Scientist: The target is a DUF4952 domain-containing protein from Achromobacter.

Target sequence: MNLMSRLGSAVLLPWYLLVLAGTARAEALSPAQSPAQTPAQTPAQTPAQSLADWQAHGRAAGLARPDTPCQDFLQTLGKKPDYVQYLGCEQDDDSYIQPMDARYRVSGADAVAMEAYLGQAFGMPPLTFVCCGWSSGKPFFWKGGPDGVAYEIGMGVETPSYPRDQWHKIPSFDITVGVIRKSP

Starting minibinder: MLELLLLMRFPFGFGARRYKRLRKELKKLSPEEVERLVEFFEQRKEENPGFYRKFRFAVFDYRKKHQ

This is the structural model for those sequences.
């Protein structure tokens, strides 16, 4: 009998059938109802309140300031080589962590220089070739800038195996520099 | 399901765009299915730690909305 485990998602599900899927504990709408609620509500904070909360807790956790605009973070940090092309910044304000990621591109001809630069300027480890491409691998964080904000920095490209001395044959590499403004 | 595996396959480039896509894919699943995925990806977290980190954030966001 063939195991369905050989096909995509179907292969993966058998392992999970043994896990009791607890329904979420009922939408615990009111945990205990005891509290007076009305006021302390979680309504939209004022900008001053958001900044105060960040000063009290978020800054030490490496979160970006609540008023941080999505932007060219390498440029703002004064750490953007001339050969790096900024592609824009994307964010997800509907999520809990409110991430922002500046995206960049370098040509393959500039990729060795960019790898070296990110290592020298931020301490990012060299890329390694893993299944399907060159990658900086595990998340790398740099906190050496203003306010101790933790910047997640990565570089990579999905590509056939080219040795490092042939990176110029790869059209381009991608770089991301990201922050989050809230933490679970 | 296949979409989630495609998001996992390469360990770089998991920024806000892919994070938003991951959240959208989780929204298609029941809580029971999401919990099974948590176990599945936890056993494979070393294969793509960057994805796993973002996956756990997305699960946290999912659970807040489905409690």
């Amino acid at each position: 009998m063939n195991l369905m485990s050989r096909l995509g998602s179907a292969v993966l599900l058998p392992w999970y059938l043994l896990v009791l899927a607890g329904t979420a504990r009922a939408e615990a709408l009111s945990p205990a109802q005891s509290p007076a609620q009305t006021p302390a509500q979680t309504p939209a904070q004022t900008p001053a309140q958001s900044l105060a909360d960040w000063q009290a807790h978020g800054r030490a956790a490496g979160l970006a300031r609540p008023d941080t605009p999505c932007q060219d973070f390498l440029q703002t940090l004064g750490k953007k080589p001339d050969y790096v092309q900024y592609l824009g910044c994307e964010q997800d304000d509907d999520s809990y962590i409110q991430p922002m990621d500046a995206r960049y591109r370098v040509s393959g001809a500039d990729a060795v220089a960019m790898e070296a630069y990110l290592g020298q300027a931020f301490g990012m480890p060299p890329l390694t070739f893993v299944c399907c491409g060159w990658s900086s691998g595990k998340p790398f964080f740099w906190k050496g800038g203003p306010d101790g904000v933790a910047y997640e920095i990565g570089m990579g490209v999905e590509t056939p195996s080219y040795p490092r001395d042939q990176w110029h044959k790869i059209p381009s590499f991608d770089i991301t520099v990201g922050v989050i403004r809230k933490s679970p | 399901m296949l979409e989630l595996l495609l998001l996992m396959r390469f360990p770089f480039g998991f920024g806000a765009r892919r994070y938003k896509r991951l959240r959208k894919e989780l929204k298609k699943l029941s809580p029971e299915e999401v919990e099974r995925l948590v176990e599945f990806f936890e056993q494979r977290k070393e294969e793509n730690p960057g994805f796993y980190r973002k996956f756990r954030f997305a699960v946290f966001d999912y659970r807040k909305k489905h409690q």

Every structure and binding effect here is computed, not measured.

Rate the first step's changes to the binder: R to H at position 23, F to D at 57 and F to V at 60.

Colleague: Very harmful, by prediction. The variant has no reliable pose. In the parent, R23 in helix 2 forms a salt bridge with target D92, while F57 and F60 in helix 4 rest against target I97 and Y96, respectively, and share P184. Losing the long cation and both rings could all matter.

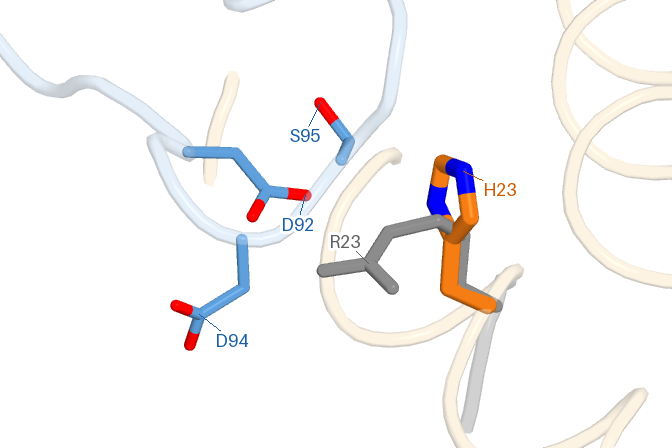
R to H at position 23, overlaid on the parent's pose near target D92 and S95, with the old side chain gray, the new orange and target residues blue. Only one of the repeated predictions is pictured each time, with dashes for its possible hydrogen bonds; only those that persist from model to model count as bonds in the text.

Scientist: Do F to S at position 10, Q to K at 43 and Q to A at 67 leave binding intact?

Colleague: No, predicted binding falls sharply, and placement becomes uncertain. The parent's loop residue F10 lies against target C132, G133, V157 and E158, a surface serine is too small to cover. That is the likeliest cause, since binder Q43 only grazes the target and Q67 has no lasting contact.

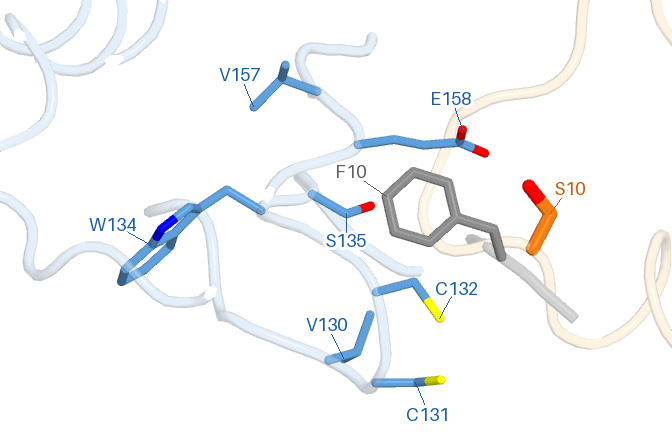
F to S at position 10, near target C132, V157 and E158.

Scientist: Is it true that L to F at position 2, F to M at 40 and D to N at 61 would leave binding unaffected?

Colleague: No, it is expected to drop steeply, again without a dependable pose. Of the three, only the parent's D61 holds the target steadily, hydrogen bonding to the Y96 backbone. Neutral asparagine may do that less well, or the other changes may disturb the binder's fold.

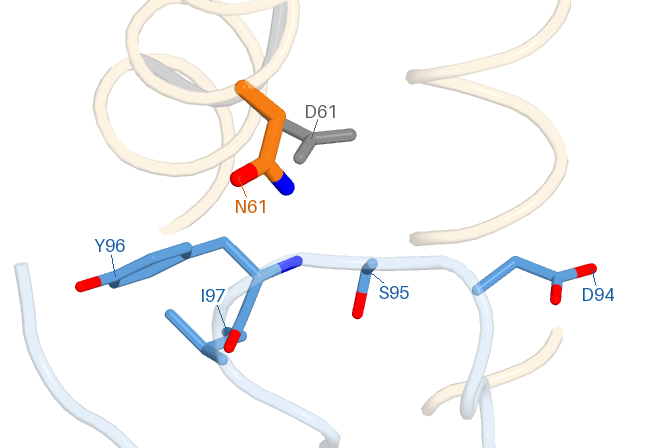
D to N at position 61, overlaid on the parent's pose near target S95 and Y96.

Scientist: How would you rate A to V at position 16?

Colleague: Strongly beneficial in the predictions, so this becomes the parent. In helix 2, alanine touches target E90, Q91 and P99, and its backbone hydrogen bonds to D101. Valine keeps all that and also packs against target M100 and D101, suggesting it fills spare room. As the pose shifts, binder Y19 and D61 gain hydrogen bonds to target S95, and binder K20 to the target's Q91 backbone, while binder P49 leaves target K138.

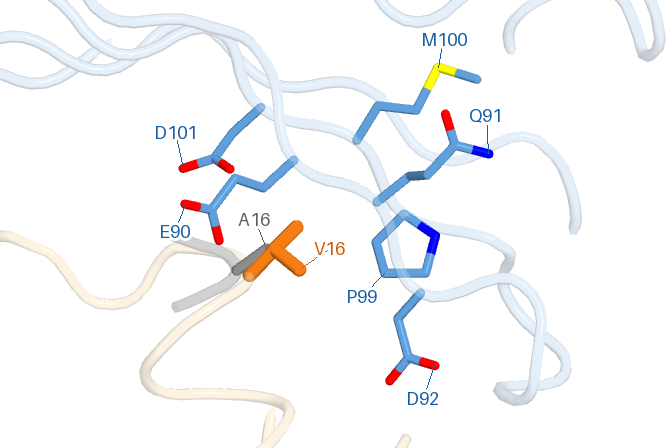
A to V at position 16, among target E90, Q91, P99, M100 and D101.

Scientist: Does binding survive G to P at position 13, K to W at 54 and F to H at 60?

Colleague: It is predicted to suffer badly, in a different pose. Binder K54 gives up its salt bridge with target E152, and the tryptophan spreads over target I97, P139, F141, E152 and I180. Binder H60 still meets target Y96 and P184. Position 13 stays clear of the target, though proline could restrict the loop. More packing at one site does not guarantee a better design.

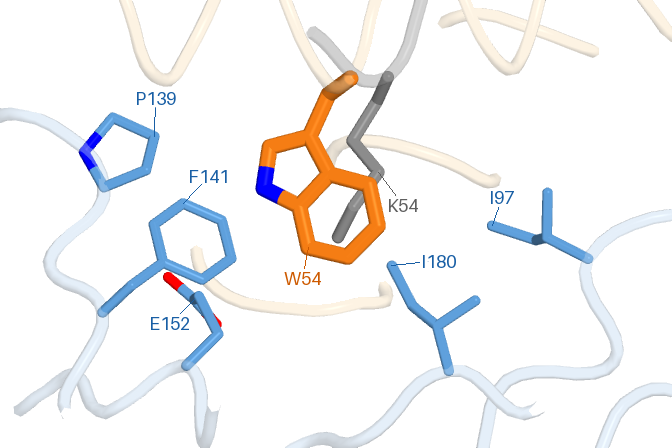
K to W at position 54, near target I97, F141 and E152.

Scientist: Would P to F at position 11 leave binding unaffected?

Colleague: No, the computed drop is large. The binder's proline sits against target V130, whereas the phenylalanine, in a different pose, merely brushes target W15 and V19. Proline's compact, rigid ring may help shape the loop between binder F10 and F12.

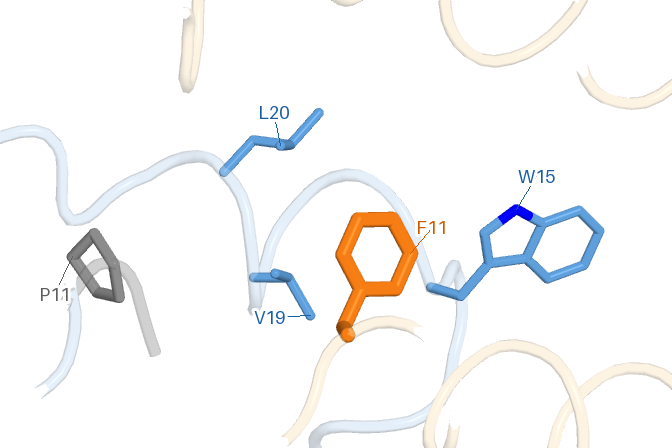
P to F at position 11, with the old binder overlaid on the new pose, near target W15 and V19.

Scientist: Rate Q to F at position 43, F to N at 57 and K to D at 64.

Colleague: Most likely very harmful, the predictions say. Binder N57 keeps target I97 but loses P184, so a small polar group seems a poor substitute for the ring. Binder position 64 loses its faint touch on target Y96, and 43 stays out of contact. The shifted pose also costs binder Y19 and D61 their hydrogen bonds to target S95.

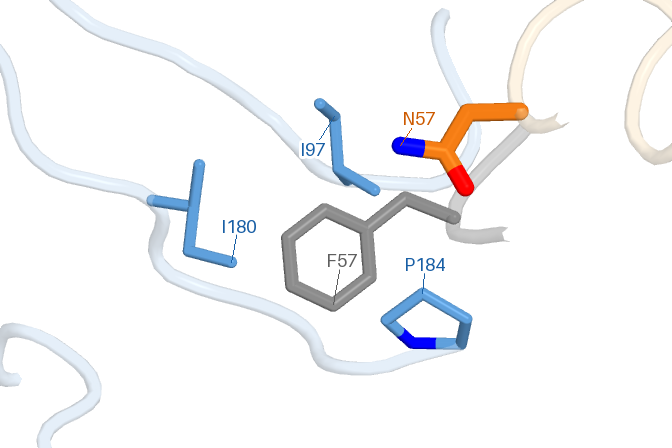
F to N at position 57, near target I97 and P184.

Scientist: Do M to F at position 8, F to Y at 10 and P to K at 11 preserve binding?

Colleague: No, they greatly impair modelled binding, and no trustworthy pose emerges. The parent's M8 has no steady contact, but F10 fits closely against the target around C132 and V157, and P11 against V130. An added hydroxyl might crowd that site, and lysine might loosen the loop. Their effects cannot be separated.

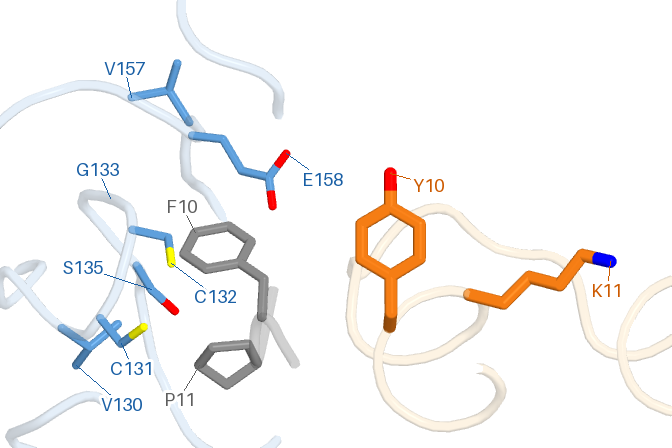
F to Y at position 10 and P to K at 11, overlaid on the parent's pose near target V130, C132 and V157.

Scientist: Is binding unchanged by V to A at position 16, R to K at 44 and F to L at 60?

Colleague: No, it is predicted to be much weaker. Back at alanine, binder position 16 retains only its packing on target P99 and its backbone bond to D101, and the hydrogen bonds to target S95 disappear. Binder L60 still reaches target Y96 and P184, and 44 has no regular contact. This fits valine's earlier benefit, though leucine may contribute to the loss.

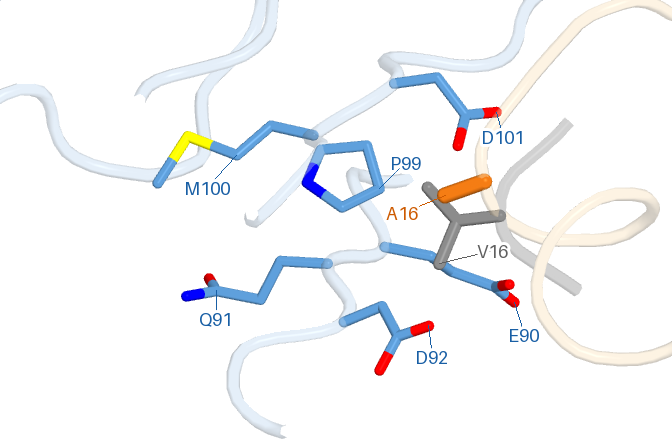
V to A at position 16, near target E90, P99 and D101.

Scientist: What is your rating of R to Y at position 23, F to Y at 40 and Q to K at 43?

Colleague: Severely harmful, as computed, with the pose unresolved. Tyrosine cannot replace binder R23's salt bridge to target D92, while the parent's positions 40 and 43 make no sustained contact. Both replacements of R23 accompany large predicted losses, which hints that its charge matters, but neither comes alone.

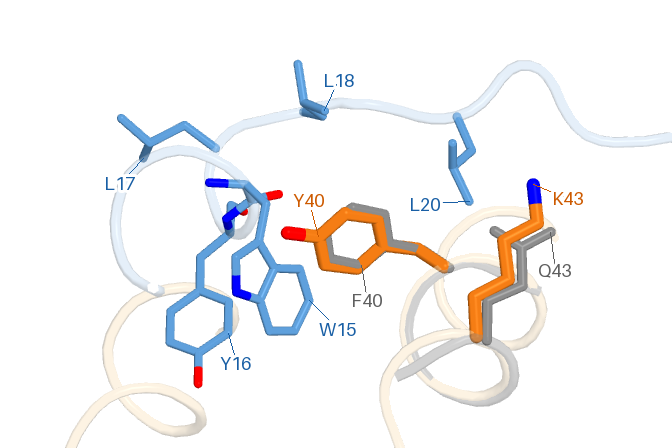
F to Y at position 40 and Q to K at 43, overlaid on the parent's pose near target W15 and L18.

Scientist: Does binding hold up with F to T at position 12, R to I at 53 and D to E at 61?

Colleague: No, the predicted loss is large. Binder F12 covers target G154, M155, G156 and D174, but threonine reaches only G156. Binder R53 trades target F141 and a salt bridge with E152 for isoleucine's contact with target Y16. Binder E61 keeps the bond to the target's Y96 backbone, but it and binder Y19 no longer hydrogen bond to target S95. Any of these could contribute.

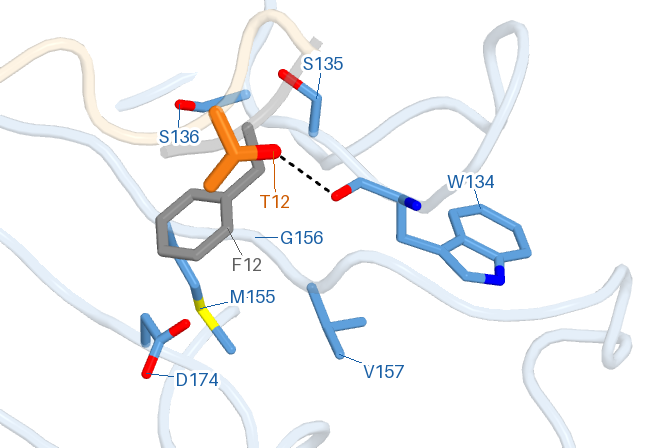
F to T at position 12, near target M155, G156 and D174.

Scientist: Is it true that E to I at position 39 would leave binding unaffected?

Colleague: Yes, essentially unaffected in the predictions, and the parent stays. The pose shifts, but neither side chain at this helix 3 position engages the target, which probably explains the tolerance.

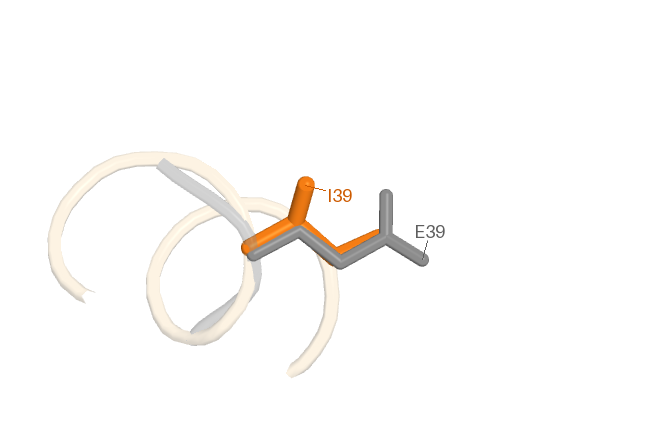
E to I at position 39, with the old binder overlaid on the new pose and no target residue close enough to draw.

Scientist: Rate F to V at position 12.

Colleague: Harmful, by prediction. Like threonine, valine touches only target G156, and binder R9 loses its salt bridge to target E158 as the pose moves. Glycines leave the target's backbone exposed here, so a broad, flat ring probably suits it better than a short branched group, even a hydrophobic one.

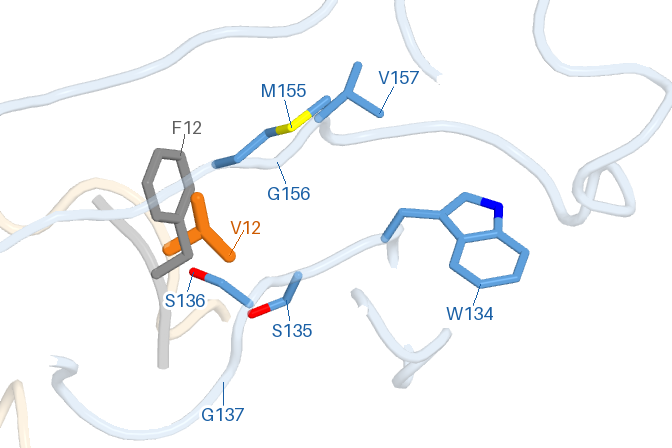
F to V at position 12, near target M155 and G156.

Scientist: Do L to N at position 5, R to V at 36 and E to S at 39 leave binding intact?

Colleague: Yes, and they improve predicted binding, making this the parent. Binder N5 in helix 1 meets target W15, where leucine had no steady contact, while 36 and 39 remain unengaged. With the shift in pose, binder F10 gains target W134, and binder F14 gains target I97 and P99. Binder P11 leaves target V130, and binder K54 loses its salt bridge to target E152. No single change can take the credit.

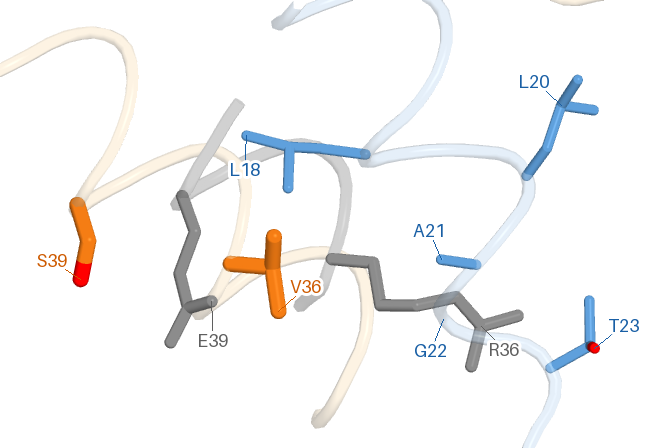
R to V at position 36 and E to S at 39, near target L18, G22 and T23.

Scientist: Would binding be the same with Y to L at position 19?

Colleague: No, it is expected to fall a long way. Binder Y19 hydrogen bonds to target S95 and lies across I97 and P99. Leucine only skims them, and binder G15 loses its backbone bond to target D101. The site seems to need the ring's reach, its hydroxyl, or both.

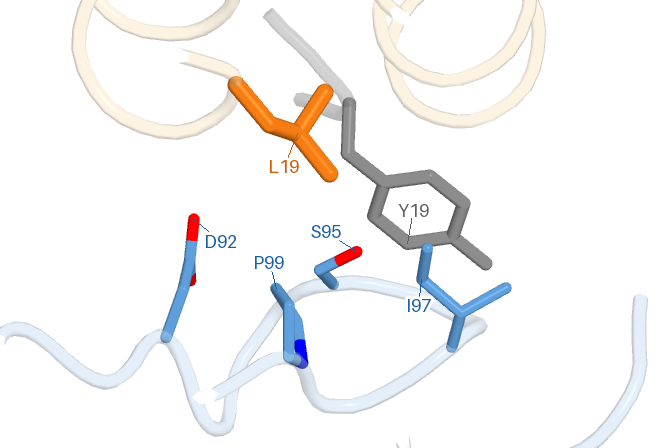
Y to L at position 19, near target S95, I97 and P99.

Scientist: Which design comes out best overall?

Colleague: The one carrying A to V at position 16, L to N at 5, R to V at 36 and E to S at 39. Its predicted binding is far better than the start's, with a confidently modelled interface.

Final sequence: MLELNLLMRFPFGFGVRRYKRLRKELKKLSPEEVEVLVSFFEQRKEENPGFYRKFRFAVFDYRKKHQ

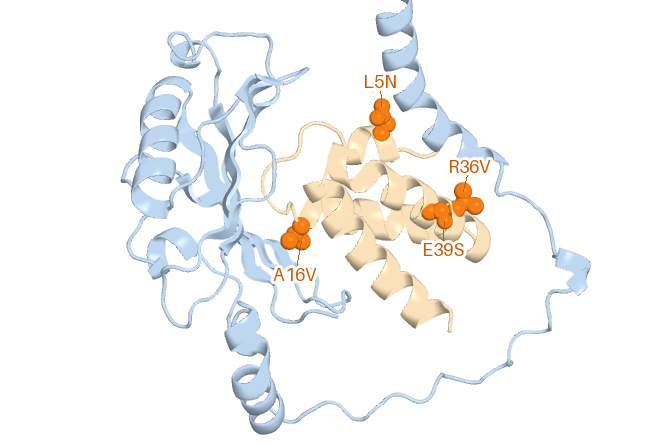
The final complex, with the target pale blue, the binder pale orange and side chains that differ from the start as orange spheres.

Scientist: What does this target want from a binder?

Colleague: The predictions favor valine over alanine at binder position 16, beside target P99 and M100, and tyrosine at 19, reaching target S95. In the binder's loop, they favor proline at 11 and phenylalanine at 12, over the glycine-rich target patch. Each has support from a single change.

Less directly, they favor keeping binder F10 against target C132 and V157, F57 and F60 around target P184, and D61 by target S95 and Y96. They also favor arginines at binder positions 9, 17, 23 and 53, opposite target E158, E90, D92 and E152. The final model adds packing on target W15 from binder helices 1 and 3, including N5, while binder position 39 appears tolerant. They argue against shrinking the interface's aromatic side chains, putting bulk at position 11 or removing those arginines' charges.